A nanobody on a helical face of a CZB domain: substitutions at the interface, trial by trial

Let us begin with the surface that the binder covers. The target is a CZB domain-containing protein from Oceanimonas, and the patch in question lies mostly on its helices. Target residues Leu98 and Leu101 give it a greasy centre, Tyr29 and Ile32 sit alongside, and Phe89 and Val94 add further hydrophobic surface. Polar and charged groups are mixed in: Gln102 and Glu105 on a helix, and Gln35 in a loop.

The target sequence is: MRQVIQRNAAVAFLEAVKLDHAVWKSDIYQRIEQQQFEQPVSTHTECRLGKWYYEGRGARLYSHLSSYRNLEGGHKRVHEQGALALTAFAAGEVEEGLACLQAMEAASLDVTRQLEALGGEAIDAA

The binder is a nanobody of 120 residues, numbered here sequentially along the chain, not by an antibody scheme. Its starting sequence is: DVQLVESGGGLVQAGGSLGLSCAASGTIFIIIVAGWYRQAPGKQREMVATSQIMGRINYADSAKGRFTISRDNAKNTVYLQMNSLKPEDTAVYYCNYEIFLPLGGLENYWGQGTQVTVSS

In the starting model, binder Phe100 in CDR3 packed against target Tyr29, Leu98, Leu101 and Gln102. Binder Ile30 and Ile32 in CDR1 met hydrophobic target side chains, as did Met54 in CDR2. The backbone of binder Ile53 hydrogen-bonded to target Gln35.

Structures and effects alike are computed, not measured: each effect I report rests on how a structure prediction model scored the interface. Each trial was compared with the best design up to that point, which I will call the baseline.

The first trial combined p.Ile30Thr/p.Ile53Val/p.Leu106Tyr, one substitution in each CDR. The modelled interface deteriorated sharply, and the baseline stayed as it was. Before, binder Ile30 had packed on target Tyr29 and Ile32, and binder Leu106 on target Leu98. Afterwards the model no longer placed the binder reliably, so there were no new contacts to interpret. Threonine's greater polarity may have suited the hydrophobic neighbours of position 30 poorly, but the three changes were not separated.

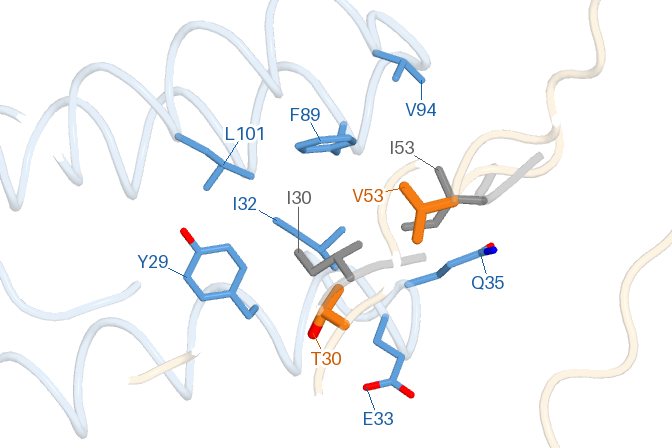
Close-up of p.Ile30Thr and p.Ile53Val, with old side chains in gray, new ones in orange and target residues in blue, including Tyr29, Ile32 and Gln35. Throughout, dashed lines are the polar contacts of just the one model drawn; the description keeps to bonds found in a majority of the models.

The second trial made p.Leu101Ile, in CDR3. This design was predicted to bind better than the baseline, and the substitution was carried forward. Leucine had made no steady contact with the target; with isoleucine, the binder's backbone at 101 hydrogen-bonded to target Gln102. Nearby, binder Leu103 gained a backbone hydrogen bond to the same glutamine and packed on target Glu105, while binder Phe29 now packed on target Tyr29. Because the new bond at 101 came from the backbone, the side chain probably helped indirectly, perhaps by favouring a suitable loop shape.

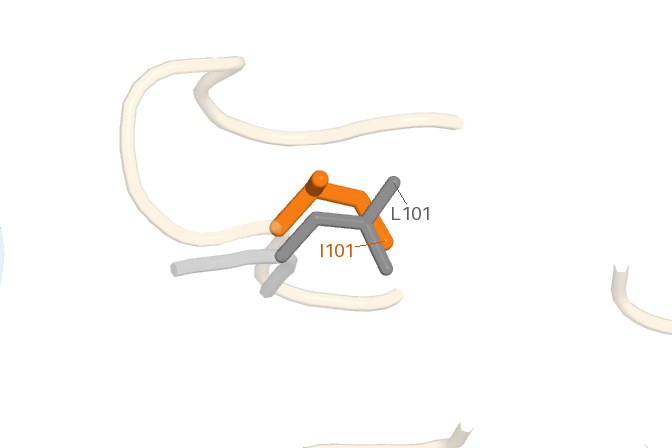
Close-up of p.Leu101Ile, with no target residue close enough to be drawn.

Next came p.Arg56Lys, in CDR2. Predicted binding was essentially unchanged, and the baseline kept its arginine. Neither side chain made steady contact with the target. Both are long and positively charged, so a similar result is what plain chemistry would suggest.

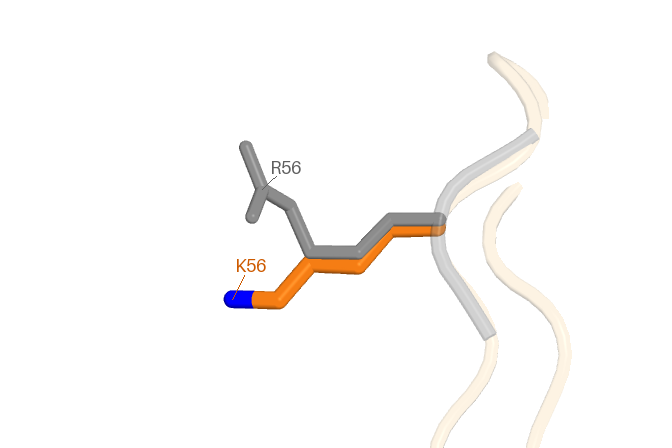
Close-up of p.Arg56Lys, with no target residue close enough to be drawn.

The fourth trial tested p.Gly104Pro, in CDR3. The variant was predicted to bind worse, and it was set aside. Binder Gly104 had made only marginal contact with target Gln102, and proline made none that held. The larger losses were elsewhere: Leu103 gave up its hydrogen bond to target Gln102 and its packing on Glu105, and binder Phe29 came away from target Tyr29. Proline is more rigid than glycine, which may have kept the loop from its earlier shape.

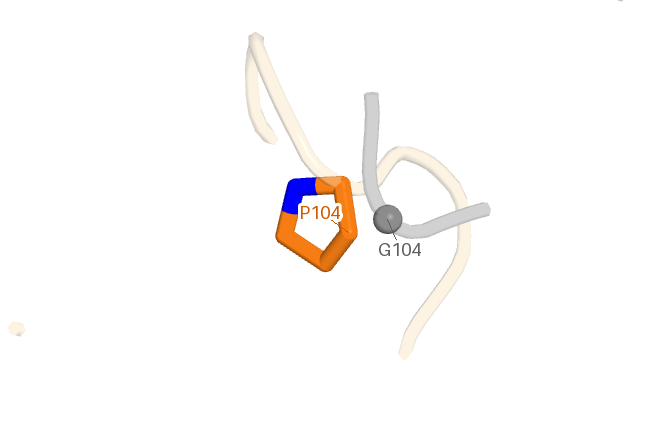
Close-up of p.Gly104Pro, with no target residue close enough to be drawn.

The fifth trial moved to CDR1 with p.Phe29Ile. Predicted binding was improved, and isoleucine entered the baseline. The contact at this position was the same in kind before and after: the binder's side chain packed on target Tyr29. Binder Gln52 in CDR2 also gained packing on target Val94. Isoleucine keeps the hydrophobic character in a smaller side chain, which may fit better here, though the contacts alone do not prove it.

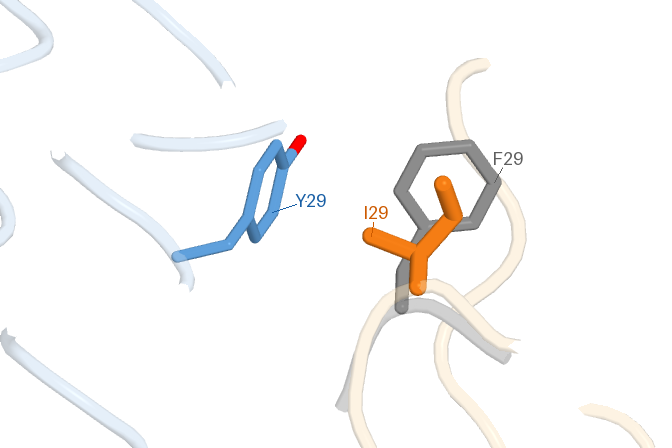
Close-up of p.Phe29Ile beside target residue Tyr29.

The same position was then given an acid, p.Ile29Asp. The modelled interface deteriorated relative to the baseline, so isoleucine stayed. Aspartate still packed on target Tyr29, so the contact was not lost outright. The likelier problem is its character: a small charged group offers an aromatic ring less hydrophobic contact than isoleucine does.

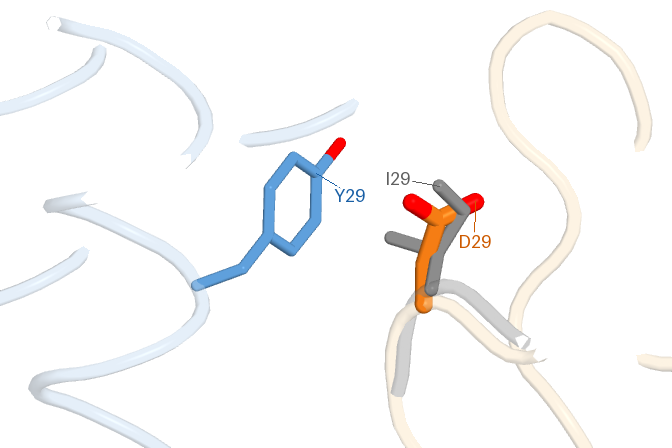
Close-up of p.Ile29Asp beside target residue Tyr29.

The seventh trial turned to the centre of CDR3 with p.Phe100Glu. This variant was predicted to bind far more weakly than the baseline and was dropped. Binder Phe100 had been packing on target Tyr29, Leu98, Leu101 and Gln102; with glutamate, the model gave no dependable placement of the binder. A negative charge is a poor match for a setting lined by two leucines, and that is the simplest reading.

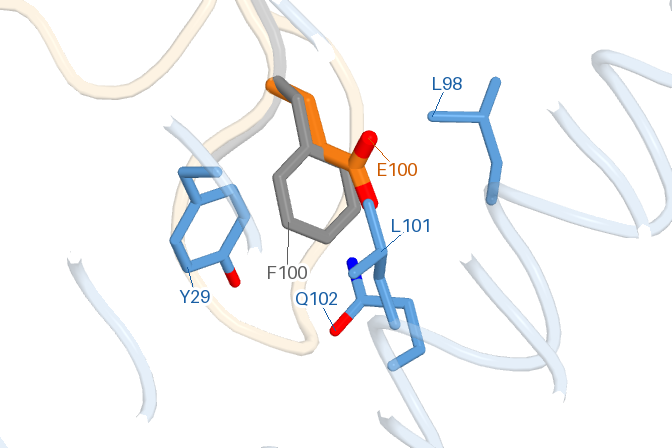
Close-up of p.Phe100Glu, laid onto the earlier design's pose, with target residues Tyr29, Leu98, Leu101 and Gln102.

The eighth trial joined p.Phe100Gly/p.Pro102Tyr/p.Gly104Ser, all in CDR3. Predicted binding was greatly reduced, and the baseline was retained. Before the change, Phe100 had its four target neighbours, Pro102 packed on target Glu105, and Gly104 lightly touched Gln102. Afterwards the binding pose was too uncertain to read. Glycine has no side chain to replace phenylalanine's hydrophobic contacts, which could account for much of the loss, but the other two substitutions cannot be excluded.

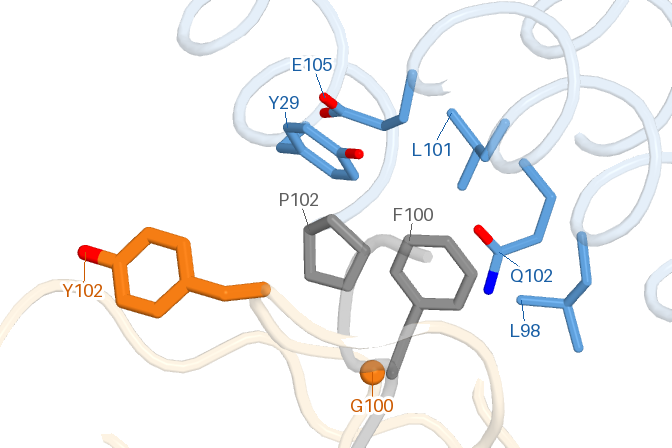
Close-up of p.Phe100Gly and p.Pro102Tyr, laid onto the earlier design's pose, with target residues including Tyr29, Leu98, Leu101 and Glu105.

The ninth trial combined p.Ile30Leu/p.Gln52Asp/p.Leu106Thr. Together they were predicted to bind more tightly than the baseline, and all three were carried forward. Leucine at 30 kept the packing on target Tyr29, Ile32 and Glu33. Aspartate at 52 lost the contact with Val94, and threonine at 106 only grazed Leu98, where leucine had packed. Binder Met54 also left target Phe37, while binder Ile53 gained packing on target Ile32 and Val94. That gain may have outweighed the losses, but the trial cannot say which substitution was responsible.

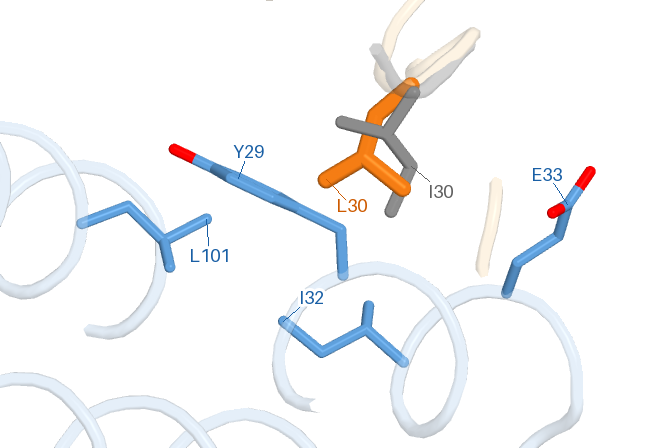
Close-up of p.Ile30Leu with target residues Tyr29, Ile32, Glu33 and Leu101.

With that new baseline, p.Phe100Leu was tried. The modelled interface deteriorated severely, and phenylalanine was kept. Leucine held on to target Tyr29 but lost Leu98, Leu101 and Gln102. The backbone bond from binder Ile101 to Gln102 disappeared, as did the packing of binder Pro102 on Glu105 and of Ile53 on Val94. Leucine is hydrophobic too, so greasiness alone seems not to be enough; the size and aromatic ring of phenylalanine probably matter.

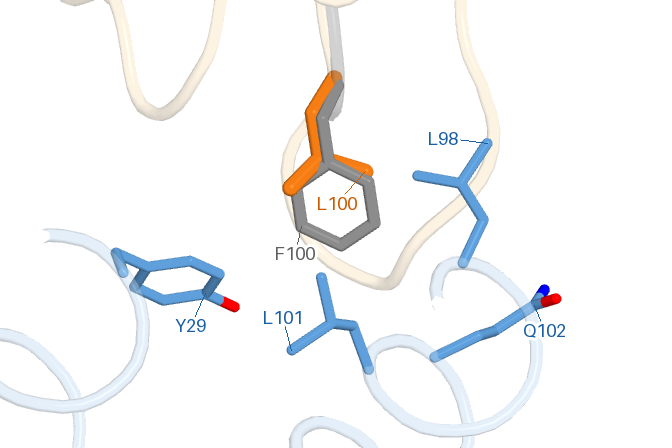
Close-up of p.Phe100Leu with target residues Tyr29, Leu98, Leu101 and Gln102.

The eleventh trial returned to the neighbouring position with p.Ile101Phe. It was predicted to bind worse than the baseline, so isoleucine remained. The backbone hydrogen bonds to target Gln102 from positions 101 and 103 were both lost, and binder Leu103 no longer packed on target Ala106. The bulkier side chain may have disturbed the loop, since phenylalanine made no steady contact of its own.

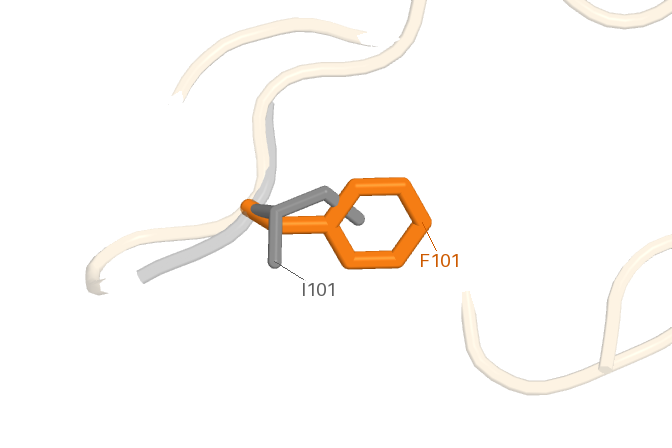
Close-up of p.Ile101Phe, with no target residue close enough to be drawn.

Then came p.Ile53Leu/p.Phe100His/p.Thr106Val. This combination was predicted to bind much worse, and none of it was kept. On contacts alone, that is surprising. Histidine at 100 packed on the same four target residues and added hydrogen bonds to Tyr29 and Gln102. Leucine at 53 kept its backbone bond to Gln35 but exchanged Ile32 and Val94 for Phe89, and valine at 106 still only brushed Leu98. The contacts do not explain so large a drop; histidine's greater polarity in a hydrophobic setting is one possible factor.

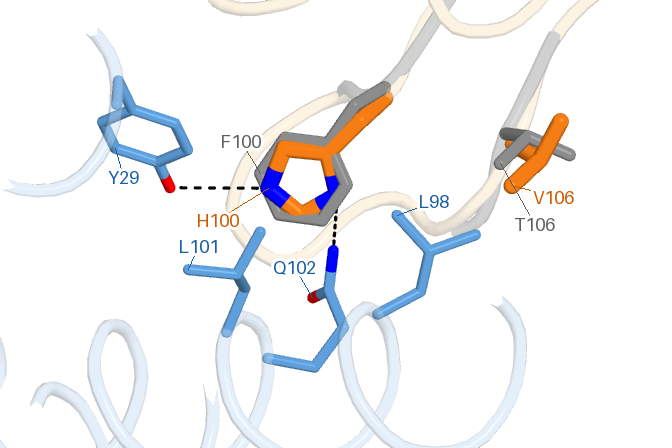
Close-up of p.Phe100His and p.Thr106Val with target residues Tyr29, Leu98, Leu101 and Gln102.

The thirteenth trial was p.Phe100Lys/p.Gly104Ser/p.Thr106His. Predicted binding fell steeply, and the baseline stood. Phe100's broad packing, along with the light touches from Gly104 and Thr106, gave way to a model without a trustworthy pose. Lysine puts a positive charge where an aromatic ring had met leucines, a plausible cause, although three changes were made at once.

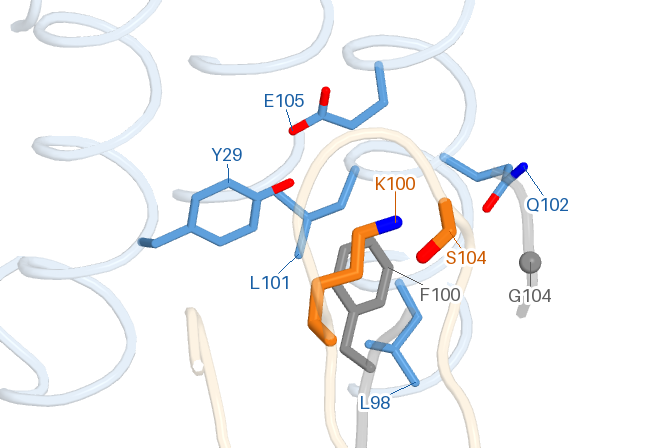
Close-up of p.Phe100Lys and p.Gly104Ser, with target residues including Leu98, Leu101, Gln102 and Glu105.

Next, p.Ile29Arg/p.Phe100Leu/p.Pro102Asp were made together. The result was predicted to bind far more weakly than the baseline, and it was not adopted. Arginine at 29 still packed on target Tyr29 and formed a salt bridge with Glu105, an attraction between opposite charges. Against that, leucine at 100 kept only Leu98, and aspartate at 102 lost contact with Glu105, whose negative charge it shares. Binder Ile53 and Ile101 also lost contacts. One new salt bridge evidently did not make up for the rest.

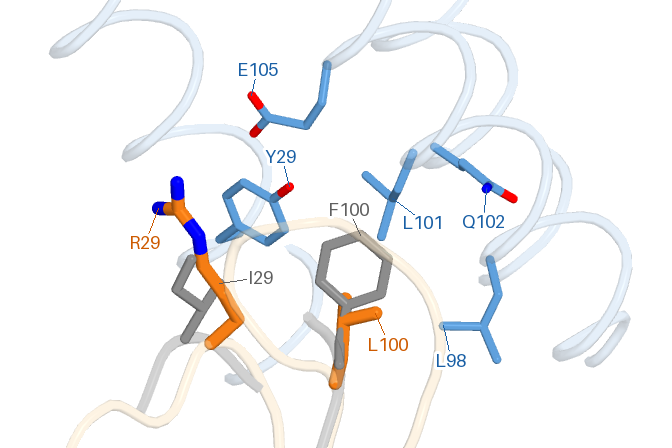
Close-up of p.Ile29Arg and p.Phe100Leu, with target residues including Tyr29, Leu98 and Glu105.

The fifteenth trial made p.Phe100Thr alone. Once more the modelled interface worsened greatly, and the baseline kept phenylalanine. Threonine only skimmed target Tyr29 and Leu98. There were gains elsewhere, with Ile53 reaching Phe89, Met54 reaching Gly92 and Thr106 packing on Leu98. But Ile53 left Val94, Ile101 lost its bond to Gln102, and Pro102 left Glu105. A small, partly polar side chain probably cannot fill the space that phenylalanine occupied.

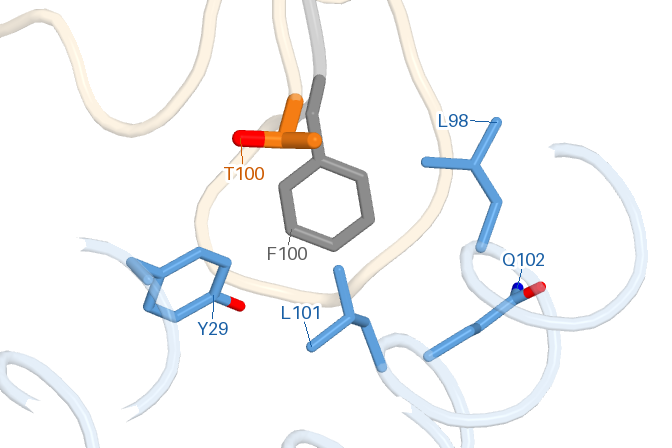
Close-up of p.Phe100Thr with target residues Tyr29, Leu98, Leu101 and Gln102.

Then p.Ile29Lys/p.Ile53Leu/p.Leu103Gln were combined. Predicted binding was reduced, and the baseline did not change. Lysine at 29 still packed on target Tyr29. Leucine at 53 gave up the backbone bond to Gln35 and swapped Val94 for Phe89. Glutamine at 103 barely reached Gln102, whereas leucine had bonded to it through the backbone and packed on Glu105, Ala106 and Leu109. Replacing a hydrophobic side chain with a polar one at 103 may have contributed, but the shares cannot be divided.

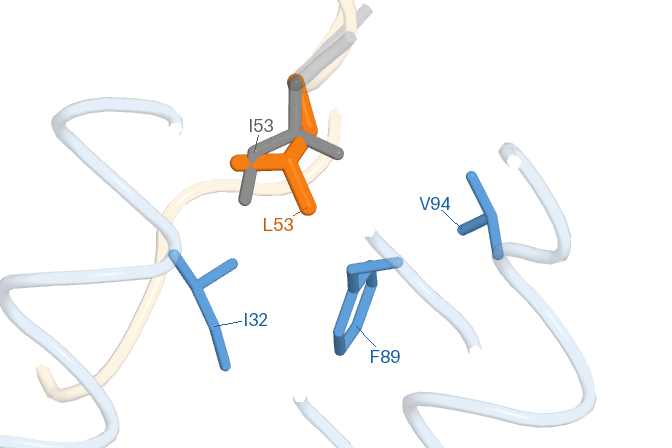
Close-up of p.Ile53Leu with target residues Ile32, Phe89 and Val94.

The seventeenth trial was p.Gly105Tyr. The variant was predicted to bind worse than the baseline and was left out. Tyrosine did make new contacts, packing on target Leu98 and Gln102 where glycine had barely touched Gln102. In exchange, Phe100 lost its packing on Gln102, Ile101 lost its backbone bond to that residue, and Ile53 left Val94. The large side chain may have crowded its neighbours.

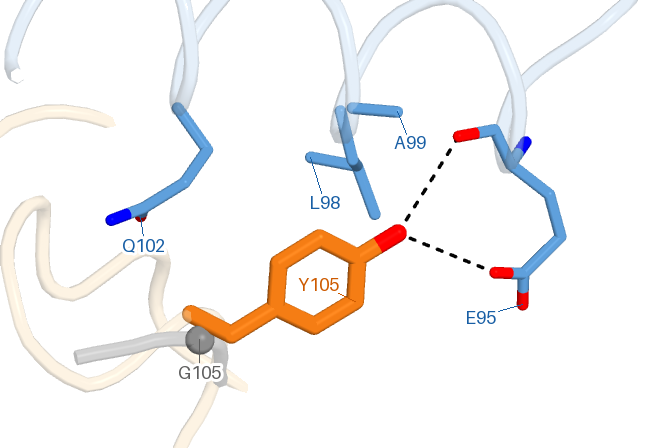
Close-up of p.Gly105Tyr with target residues Glu95, Leu98, Ala99 and Gln102.

That was the last trial. The overall best design was therefore the one from the ninth trial, carrying p.Phe29Ile/p.Ile30Leu/p.Gln52Asp/p.Leu101Ile/p.Leu106Thr, and it was predicted to bind far better than the starting design. Its sequence is: DVQLVESGGGLVQAGGSLGLSCAASGTIILIIVAGWYRQAPGKQREMVATSDIMGRINYADSAKGRFTISRDNAKNTVYLQMNSLKPEDTAVYYCNYEIFIPLGGTENYWGQGTQVTVSS

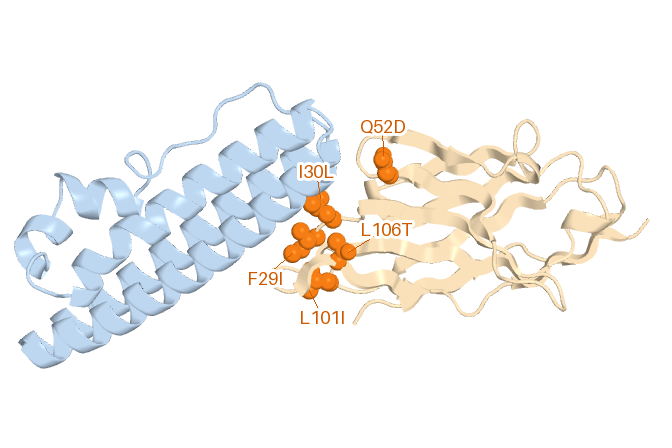
The whole final complex, with the target in pale blue, the binder in pale orange and the side chains that differ from the start as orange spheres.

What, then, does this target want from a binder? Above all, the predictions favored phenylalanine at binder position 100, against target Tyr29, Leu98, Leu101 and Gln102. Glutamate, leucine and threonine each failed badly there alone, and glycine, histidine and lysine appeared only in combinations that also did badly. At 101, isoleucine was favored over both leucine and phenylalanine, with the backbone making the contact to Gln102. At 29, facing target Tyr29, isoleucine did better than phenylalanine or aspartate; arginine and lysine appeared only in weaker combinations.

Other lessons are less certain. Leucine at 30 and isoleucine at 53 supply hydrophobic contact in the best model, but neither position was tested alone. Keeping Pro102 and Leu103 looks sensible, on evidence from combinations only. Glycine was favored over proline at 104 and over tyrosine at 105, so rigidity or bulk there is best avoided. Position 56 accepted arginine or lysine equally. And a new contact, even a salt bridge, was no guarantee of a better prediction when the contacts around Phe100 and Gln102 were disturbed.